The target was a bacterial DUF1499 domain-containing protein.

Target sequence: MCDTMTLWRNFLFVVFLTLPVAAPGAESEHMTKRFAPCPDSPNCVSSDATDPAHYTAPFALIIPARQAWPLVREAMKEIPRTEITNDTDFYLRAECTSLVFRFVDDLELELRAGDGIIAVRSASRTGYSDFGVNRRRVERLREALRSRGVVK

Starting minibinder sequence: QINKKTIKEVIKYLKKLLKAAKKIDEEDAPEQIEIIKIMIKDLKKIKKKGDTGGESKLIVISILEHAVHAARHNGSPEEEKKLQKNLDKLISQ

Co-folded model of the target and the binder:
Amino acid sequence: MCDTMTLWRNFLFVVFLTLPVAAPGAESEHMTKRFAPCPDSPNCVSSDATDPAHYTAPFALIIPARQAWPLVREAMKEIPRTEITNDTDFYLRAECTSLVFRFVDDLELELRAGDGIIAVRSASRTGYSDFGVNRRRVERLREALRSRGVVK
Amino acid sequence: QINKKTIKEVIKYLKKLLKAAKKIDEEDAPEQIEIIKIMIKDLKKIKKKGDTGGESKLIVISILEHAVHAARHNGSPEEEKKLQKNLDKLISQ
């Protein structure tokens, strides 16, 4: 009564072992997004910005994007007082808390594999001047990735 | 518009933060030390030139916001209250 499935179990097991294991959706859910614009205040840098005051260069990949992304994630985790709040196969967002002043800044990375880059935005949530903190964070992350052979 | 007494009080607190930050063994402490030095330099420049309006006011507000956050984190309620009062007064102008 309960064992008519035994022969089919063994056959189905072989069939399942030969099926491609594709997780649904990470690449198929990826949408090309532009970051939110920087405000007028000088406490935001973005690789999507068109004005020099807010512009920072994207990270130019020198290895395949699929190999780069886990290394980028690990480098982001190594930034002091950083908590990743969104983590996908193509997007990372983190909250970065400064040592002395305890402001929370938002750091966003987007993998744009077709362009061979990682787009970046780093912005304070409030206030006017960040005294260069967001730009320095981006440049420190760039150097960490460069030293690992991930970006130019 | 910007009270020189307020600037002097903020500089005094920033110098206290600078001394404390120099004792911190964290990899990003040097960057924070540099930011504090920039803030002190900007405040001294604004104090010397006098209030020049819009951008100077925004810079002082930004520095006060940073100082309030630091005082709150450090558990310095008397310092936080004084800095917040100065911040609120400047915003209301």

None of these binders was made or tested; all structures and binding effects are predictions.

## Variant 1: position 73

The first change put valine in place of His73, a residue in the binder's third helix that rested against the target's Arg102. With valine there, predicted binding stayed level, and the starting design remained the running best. Valine still reached Arg102, suggesting that this contact did not require a ring.

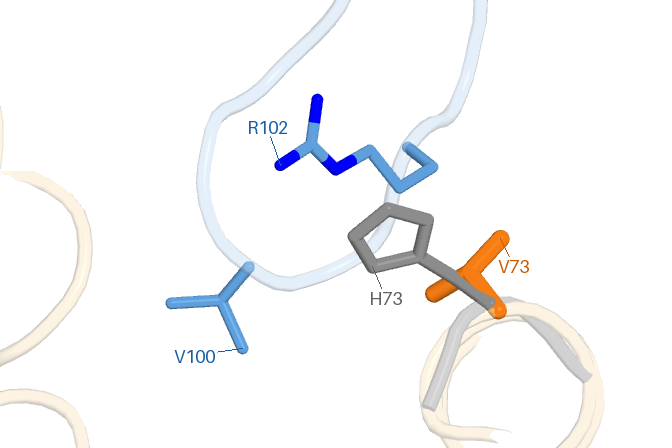
Valine (orange) in place of His73 (gray), with the target's Val100 and Arg102 in blue. In every panel, a dashed line is a polar contact in that particular model; some don't hold up in repeat predictions, and the text doesn't count them.

## Variant 2: position 70

Methionine went in place of Ala70, which touched the target's Phe101 from the third helix. The change appeared to leave predicted affinity far lower, and it was dropped. Methionine reached the target's Val100 as well as Phe101, and the binder's His69 gained a hydrogen bond to the Phe101 backbone. These gains did not explain the loss, though the longer side chain may have crowded a tight space.

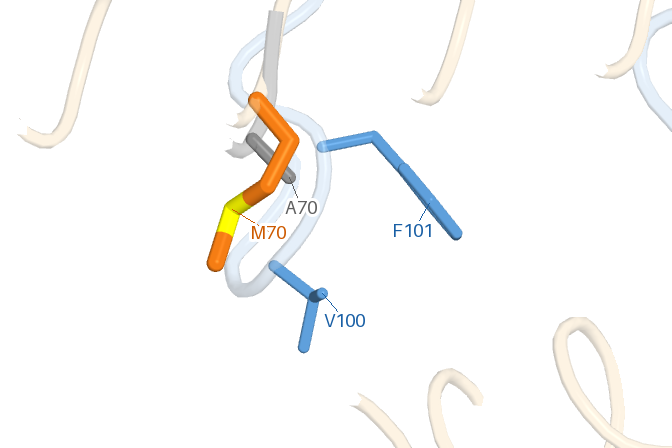
Methionine in place of Ala70, with the target's Val100 and Phe101.

## Variant 3: position 59

This variant had valine in place of Ile59, a third-helix residue that only grazed the target's Phe131. The takeaway was that predicted binding deteriorated, so isoleucine stayed. Valine made no lasting contact with the target, and the missing carbon may have helped fill the edge of the interface.

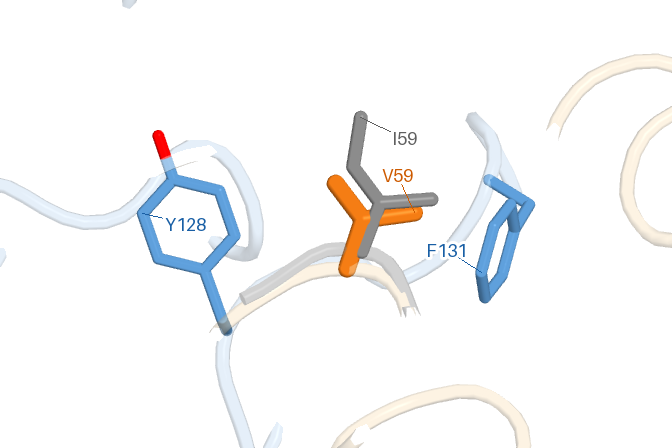
Valine in place of Ile59, with the target's Tyr128 and Phe131.

## Variant 4: position 39

In the binder's second helix, tryptophan went in place of Met39, which lay against the target's Phe101 and Phe131. Set against the running best, its computed affinity came out far behind, and methionine was retained. Tryptophan touched both rings and the binder's Leu14 now met Phe101, but the binder's His66 lost Phe131. The rigid indole probably disturbed a cluster that flexible methionine could fit.

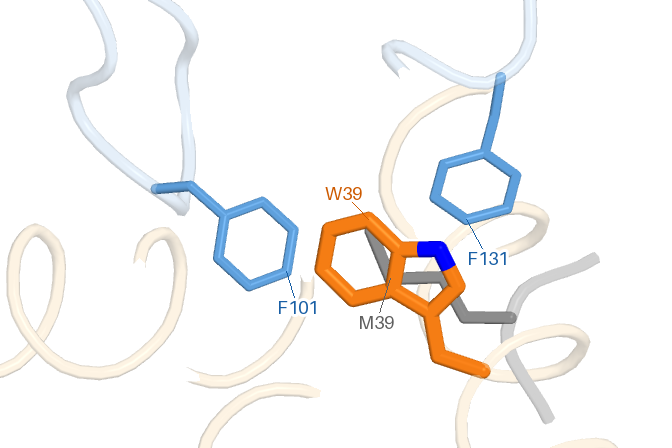
Tryptophan in place of Met39, with the target's Phe101 and Phe131.

## Variant 5: position 32

Isoleucine went in place of Gln32, a second-helix residue that touched the target's Leu99 and Val100 and hydrogen-bonded to the Val100 backbone. With this change, modelled binding stayed level, and glutamine was kept. Isoleucine held both neighbours without the hydrogen bond, while the binder's Ala70 gained contact with Val100. The bond may have contributed little overall.

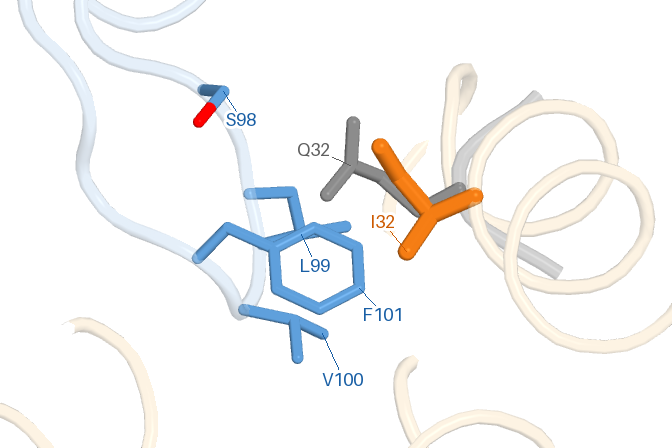
Isoleucine in place of Gln32, with the target's Leu99, Val100 and Phe101.

## Variant 6: position 70

Leucine was tried in place of Ala70, the small binder residue beside the target's Phe101. It seemed to leave predicted affinity lower, so alanine stayed. Leucine added contact with the target's Val100, and the binder's His69 hydrogen-bonded to the backbone of the target's Arg102. Both leucine and methionine thus added contacts yet fared worse, which suggested limited room here.

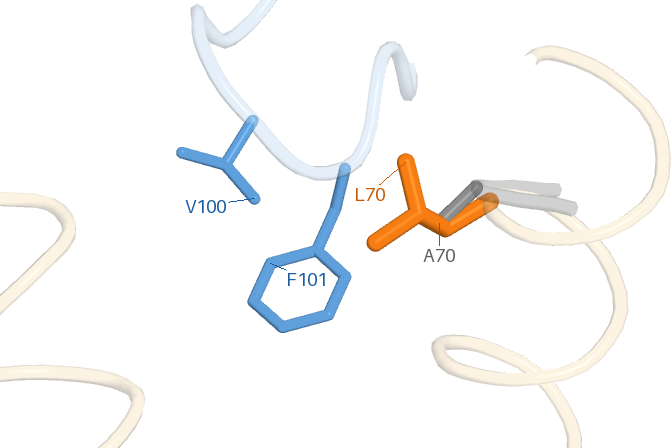
Leucine in place of Ala70, with the target's Val100 and Phe101.

## Variant 7: position 21

In the binder's first helix, valine went in place of Ala21, which only brushed the target's Val100. The upshot was that predicted binding improved, and this variant became the running best. Valine settled against Val100, probably closing a small hydrophobic gap with its methyl groups. Elsewhere, the binder's His69 gained a hydrogen bond to the backbone of the target's Phe101, while the binder's Ile24 lost contact with the target's Leu99.

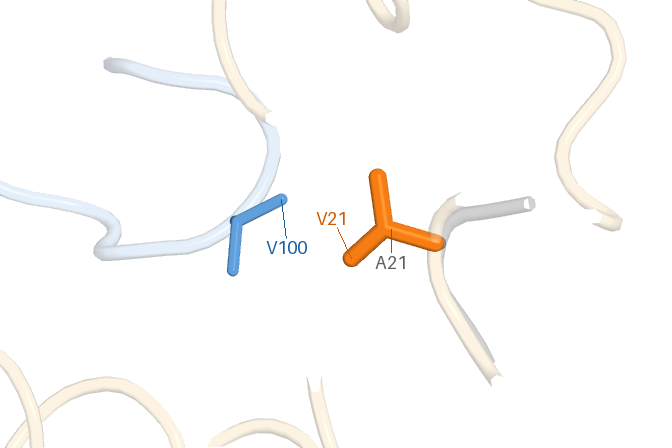
Valine in place of Ala21, with the target's Val100.

## Variant 8: position 31

With Val21 carried forward, phenylalanine went in place of Glu31, a second-helix residue that leaned on the target's Arg136 and formed a salt bridge with its Arg140. Expected affinity came out even with the running best, and glutamate stayed. The ring lay against the target's Val133 and Arg136, so nonpolar contact may have offset the lost charge pairing.

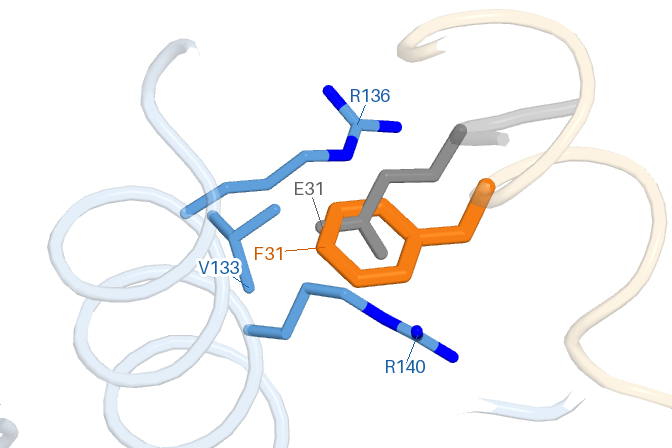
Phenylalanine in place of Glu31, with the target's Val133, Arg136 and Arg140.

## Variant 9: position 58

Isoleucine went in place of Leu58, which met the target's Tyr128 from the third helix. With isoleucine there, predicted binding fell, and the change was discarded. Isoleucine still touched Tyr128, but the binder's Glu55 no longer did. Since the side chains are the same size, branching nearer the backbone probably spoiled the fit around the tyrosine.

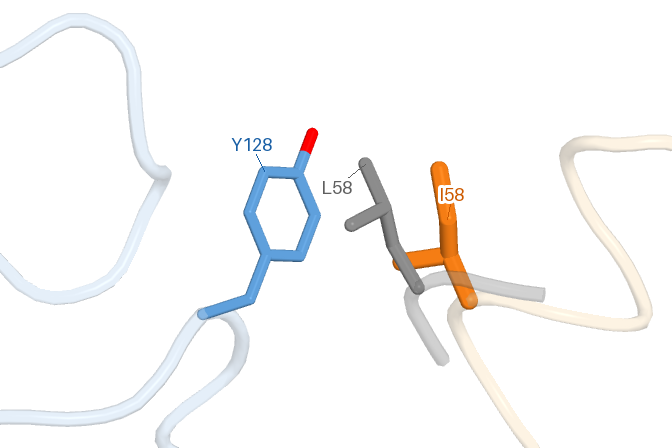
Isoleucine in place of Leu58, with the target's Tyr128.

## Variant 10: position 36

This variant carried valine in place of Ile36, a second-helix neighbour of the target's Phe101. The change appeared to leave computed affinity where it was, and it was not adopted. Valine kept the Phe101 contact, and the binder's Asn74 gained a hydrogen bond to the backbone of the target's Val100. A slightly smaller hydrophobic side chain seemed sufficient.

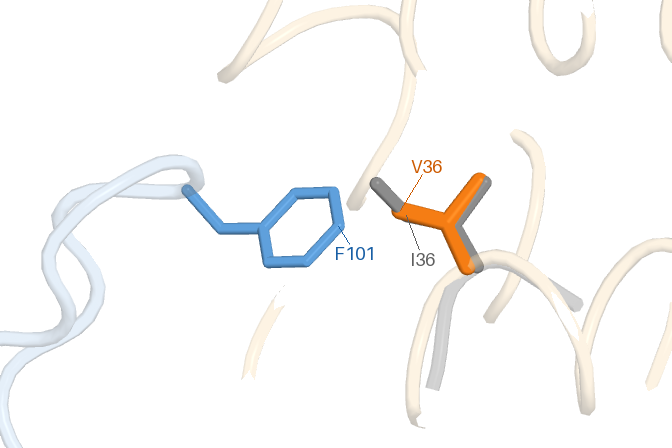
Valine in place of Ile36, with the target's Phe101.

## Variant 11: position 32

Glycine went in place of Gln32, removing the binder side chain that lay along the target's Leu99 and Val100 and bonded to the latter's backbone. The takeaway was that predicted binding held steady, and the running best was unchanged. Glycine made only glancing contact with Val100. Together with the isoleucine result, this suggested that glutamine contributed less than its contacts implied.

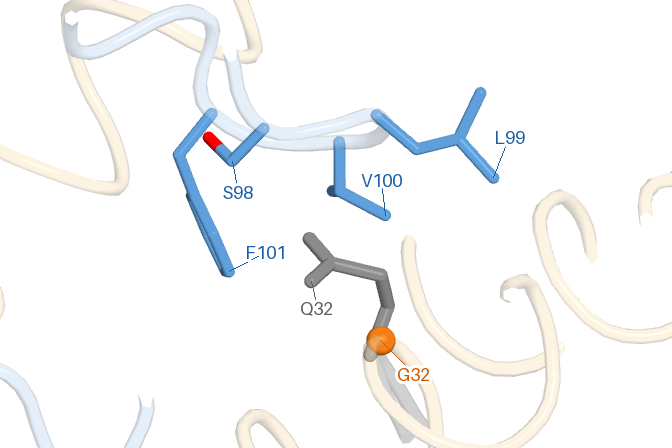
Glycine in place of Gln32, with the target's Leu99, Val100 and Phe101.

## Variant 12: position 34

Isoleucine went in place of Glu34, a second-helix residue with no consistent contact with the target. Its predicted affinity came out ahead of the running best, and the change was carried forward. Isoleucine lay against the target's Arg136, plausibly along the nonpolar part of that side chain. The binder also gained salt bridges from Glu31 to Arg136 and from Glu26 to the target's Arg81, and its Asp28 reached the target's Leu99. Some of the benefit may therefore have been indirect.

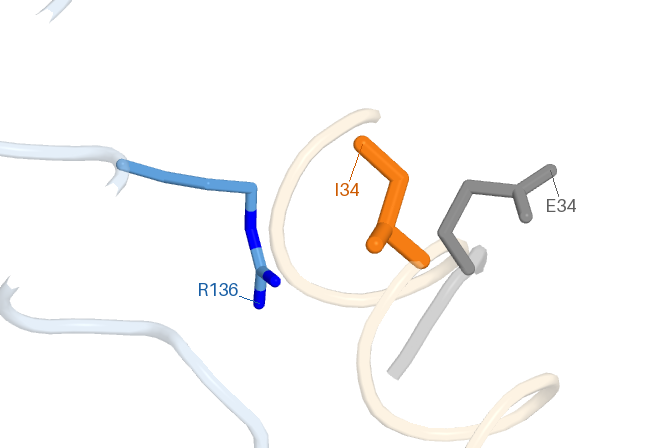
Isoleucine in place of Glu34, with the target's Arg136.

## Variant 13: position 73

Phenylalanine was tried in place of His73, the binder residue alongside the target's Arg102. With the larger ring there, modelled binding stayed level, and histidine was kept. Phenylalanine touched Arg102 as histidine and valine had, so this contact seemed indifferent to side-chain shape.

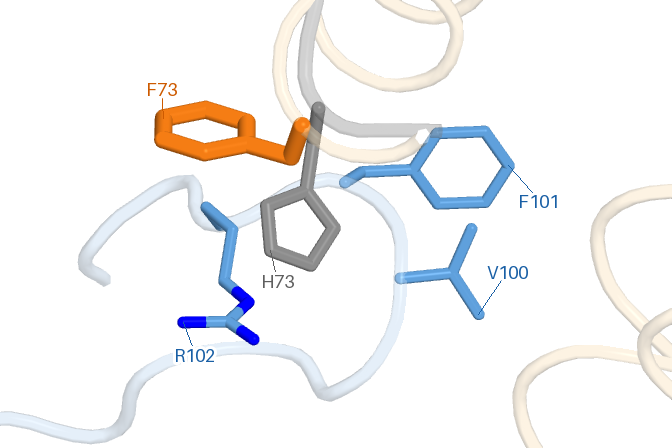
Phenylalanine in place of His73, with the target's Val100, Phe101 and Arg102.

## Variant 14: position 69

Leucine went in place of His69, a third-helix residue that touched the target's Phe103 and hydrogen-bonded to the backbone of its Phe101. This seemed to leave expected affinity unchanged, so histidine stayed. Leucine kept the Phe103 contact but lost the bond, which was either worth little or balanced by the more hydrophobic side chain.

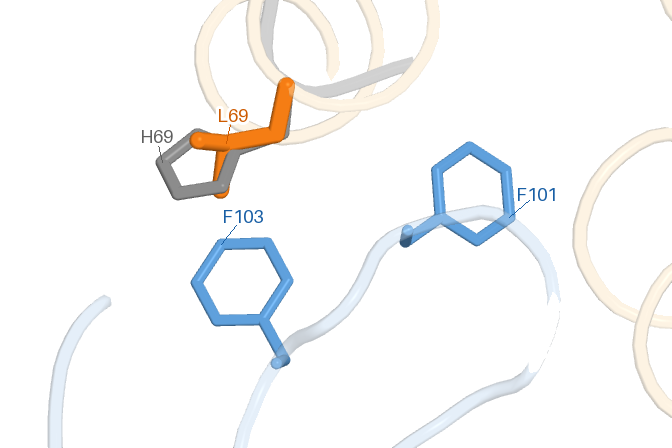
Leucine in place of His69, with the target's Phe101 and Phe103.

## Variant 15: position 66

Tyrosine went in place of His66, which reached from the third helix to the target's Phe101, Phe103 and Phe131. The upshot was that predicted binding held steady, and the change was set aside. Tyrosine met the same phenylalanines, suggesting that either flat ring could suit this aromatic patch.

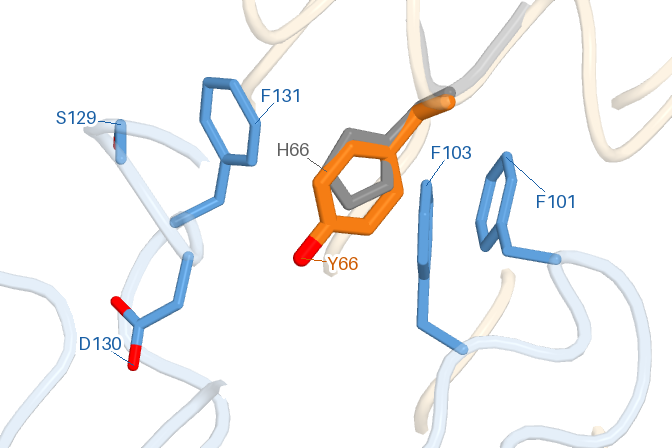
Tyrosine in place of His66, with the target's Phe101, Phe103 and Phe131.

## Variant 16: position 69

Asparagine went in place of His69, the binder residue spanning the target's Phe101 backbone and Phe103. Against the running best, its computed affinity came out even, and histidine was retained. Asparagine preserved both the hydrogen bond and the Phe103 contact. Leucine had done as well without that bond, so the position appeared tolerant.

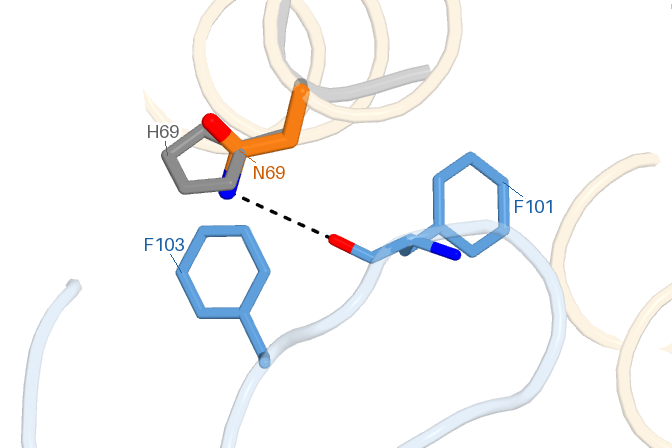
Asparagine in place of His69, with the target's Phe101 and Phe103.

## The resulting design

The overall best was variant 12, with valine in place of Ala21 and isoleucine in place of Glu34. It was predicted to bind far better than the starting design, and its interface was modelled with confidence.

Final sequence: QINKKTIKEVIKYLKKLLKAVKKIDEEDAPEQIIIIKIMIKDLKKIKKKGDTGGESKLIVISILEHAVHAARHNGSPEEEKKLQKNLDKLISQ

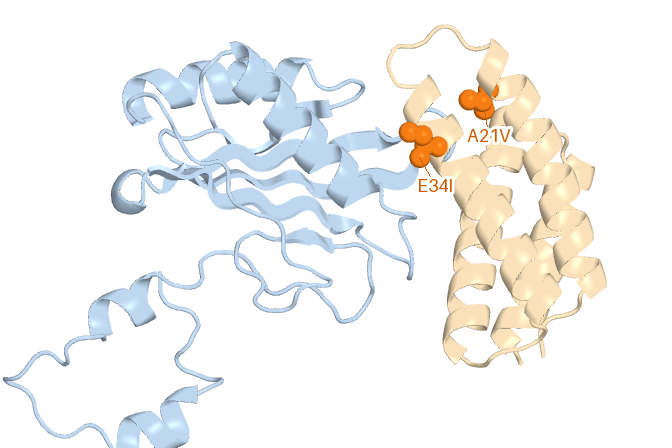
The whole final complex, with the target in pale blue, the binder in pale orange and the side chains that differ from the start as orange spheres.

## What this target wants

The predictions favored a closely fitted, largely nonpolar surface against the target loops bearing Val100, Phe101, Phe103, Tyr128 and Phe131. On the binder, that meant flexible methionine at 39, small alanine at 70, leucine at 58 and isoleucine at 59, with either histidine or tyrosine at 66. The predicted gains came from branched hydrophobic side chains where contact had been faint or absent: Val21 against the target's Val100, and Ile34 against its Arg136. Acidic binder residues paired with the target's Arg81, Arg136 and Arg140, although no variant showed those pairs to be essential.

Binder positions 31, 32, 36, 69 and 73 accepted the changes tried without predicted gain or loss. The predictions argued against added bulk at 39 or 70, even when it brought new contacts, and against shortening Ile59 or moving the branch of Leu58.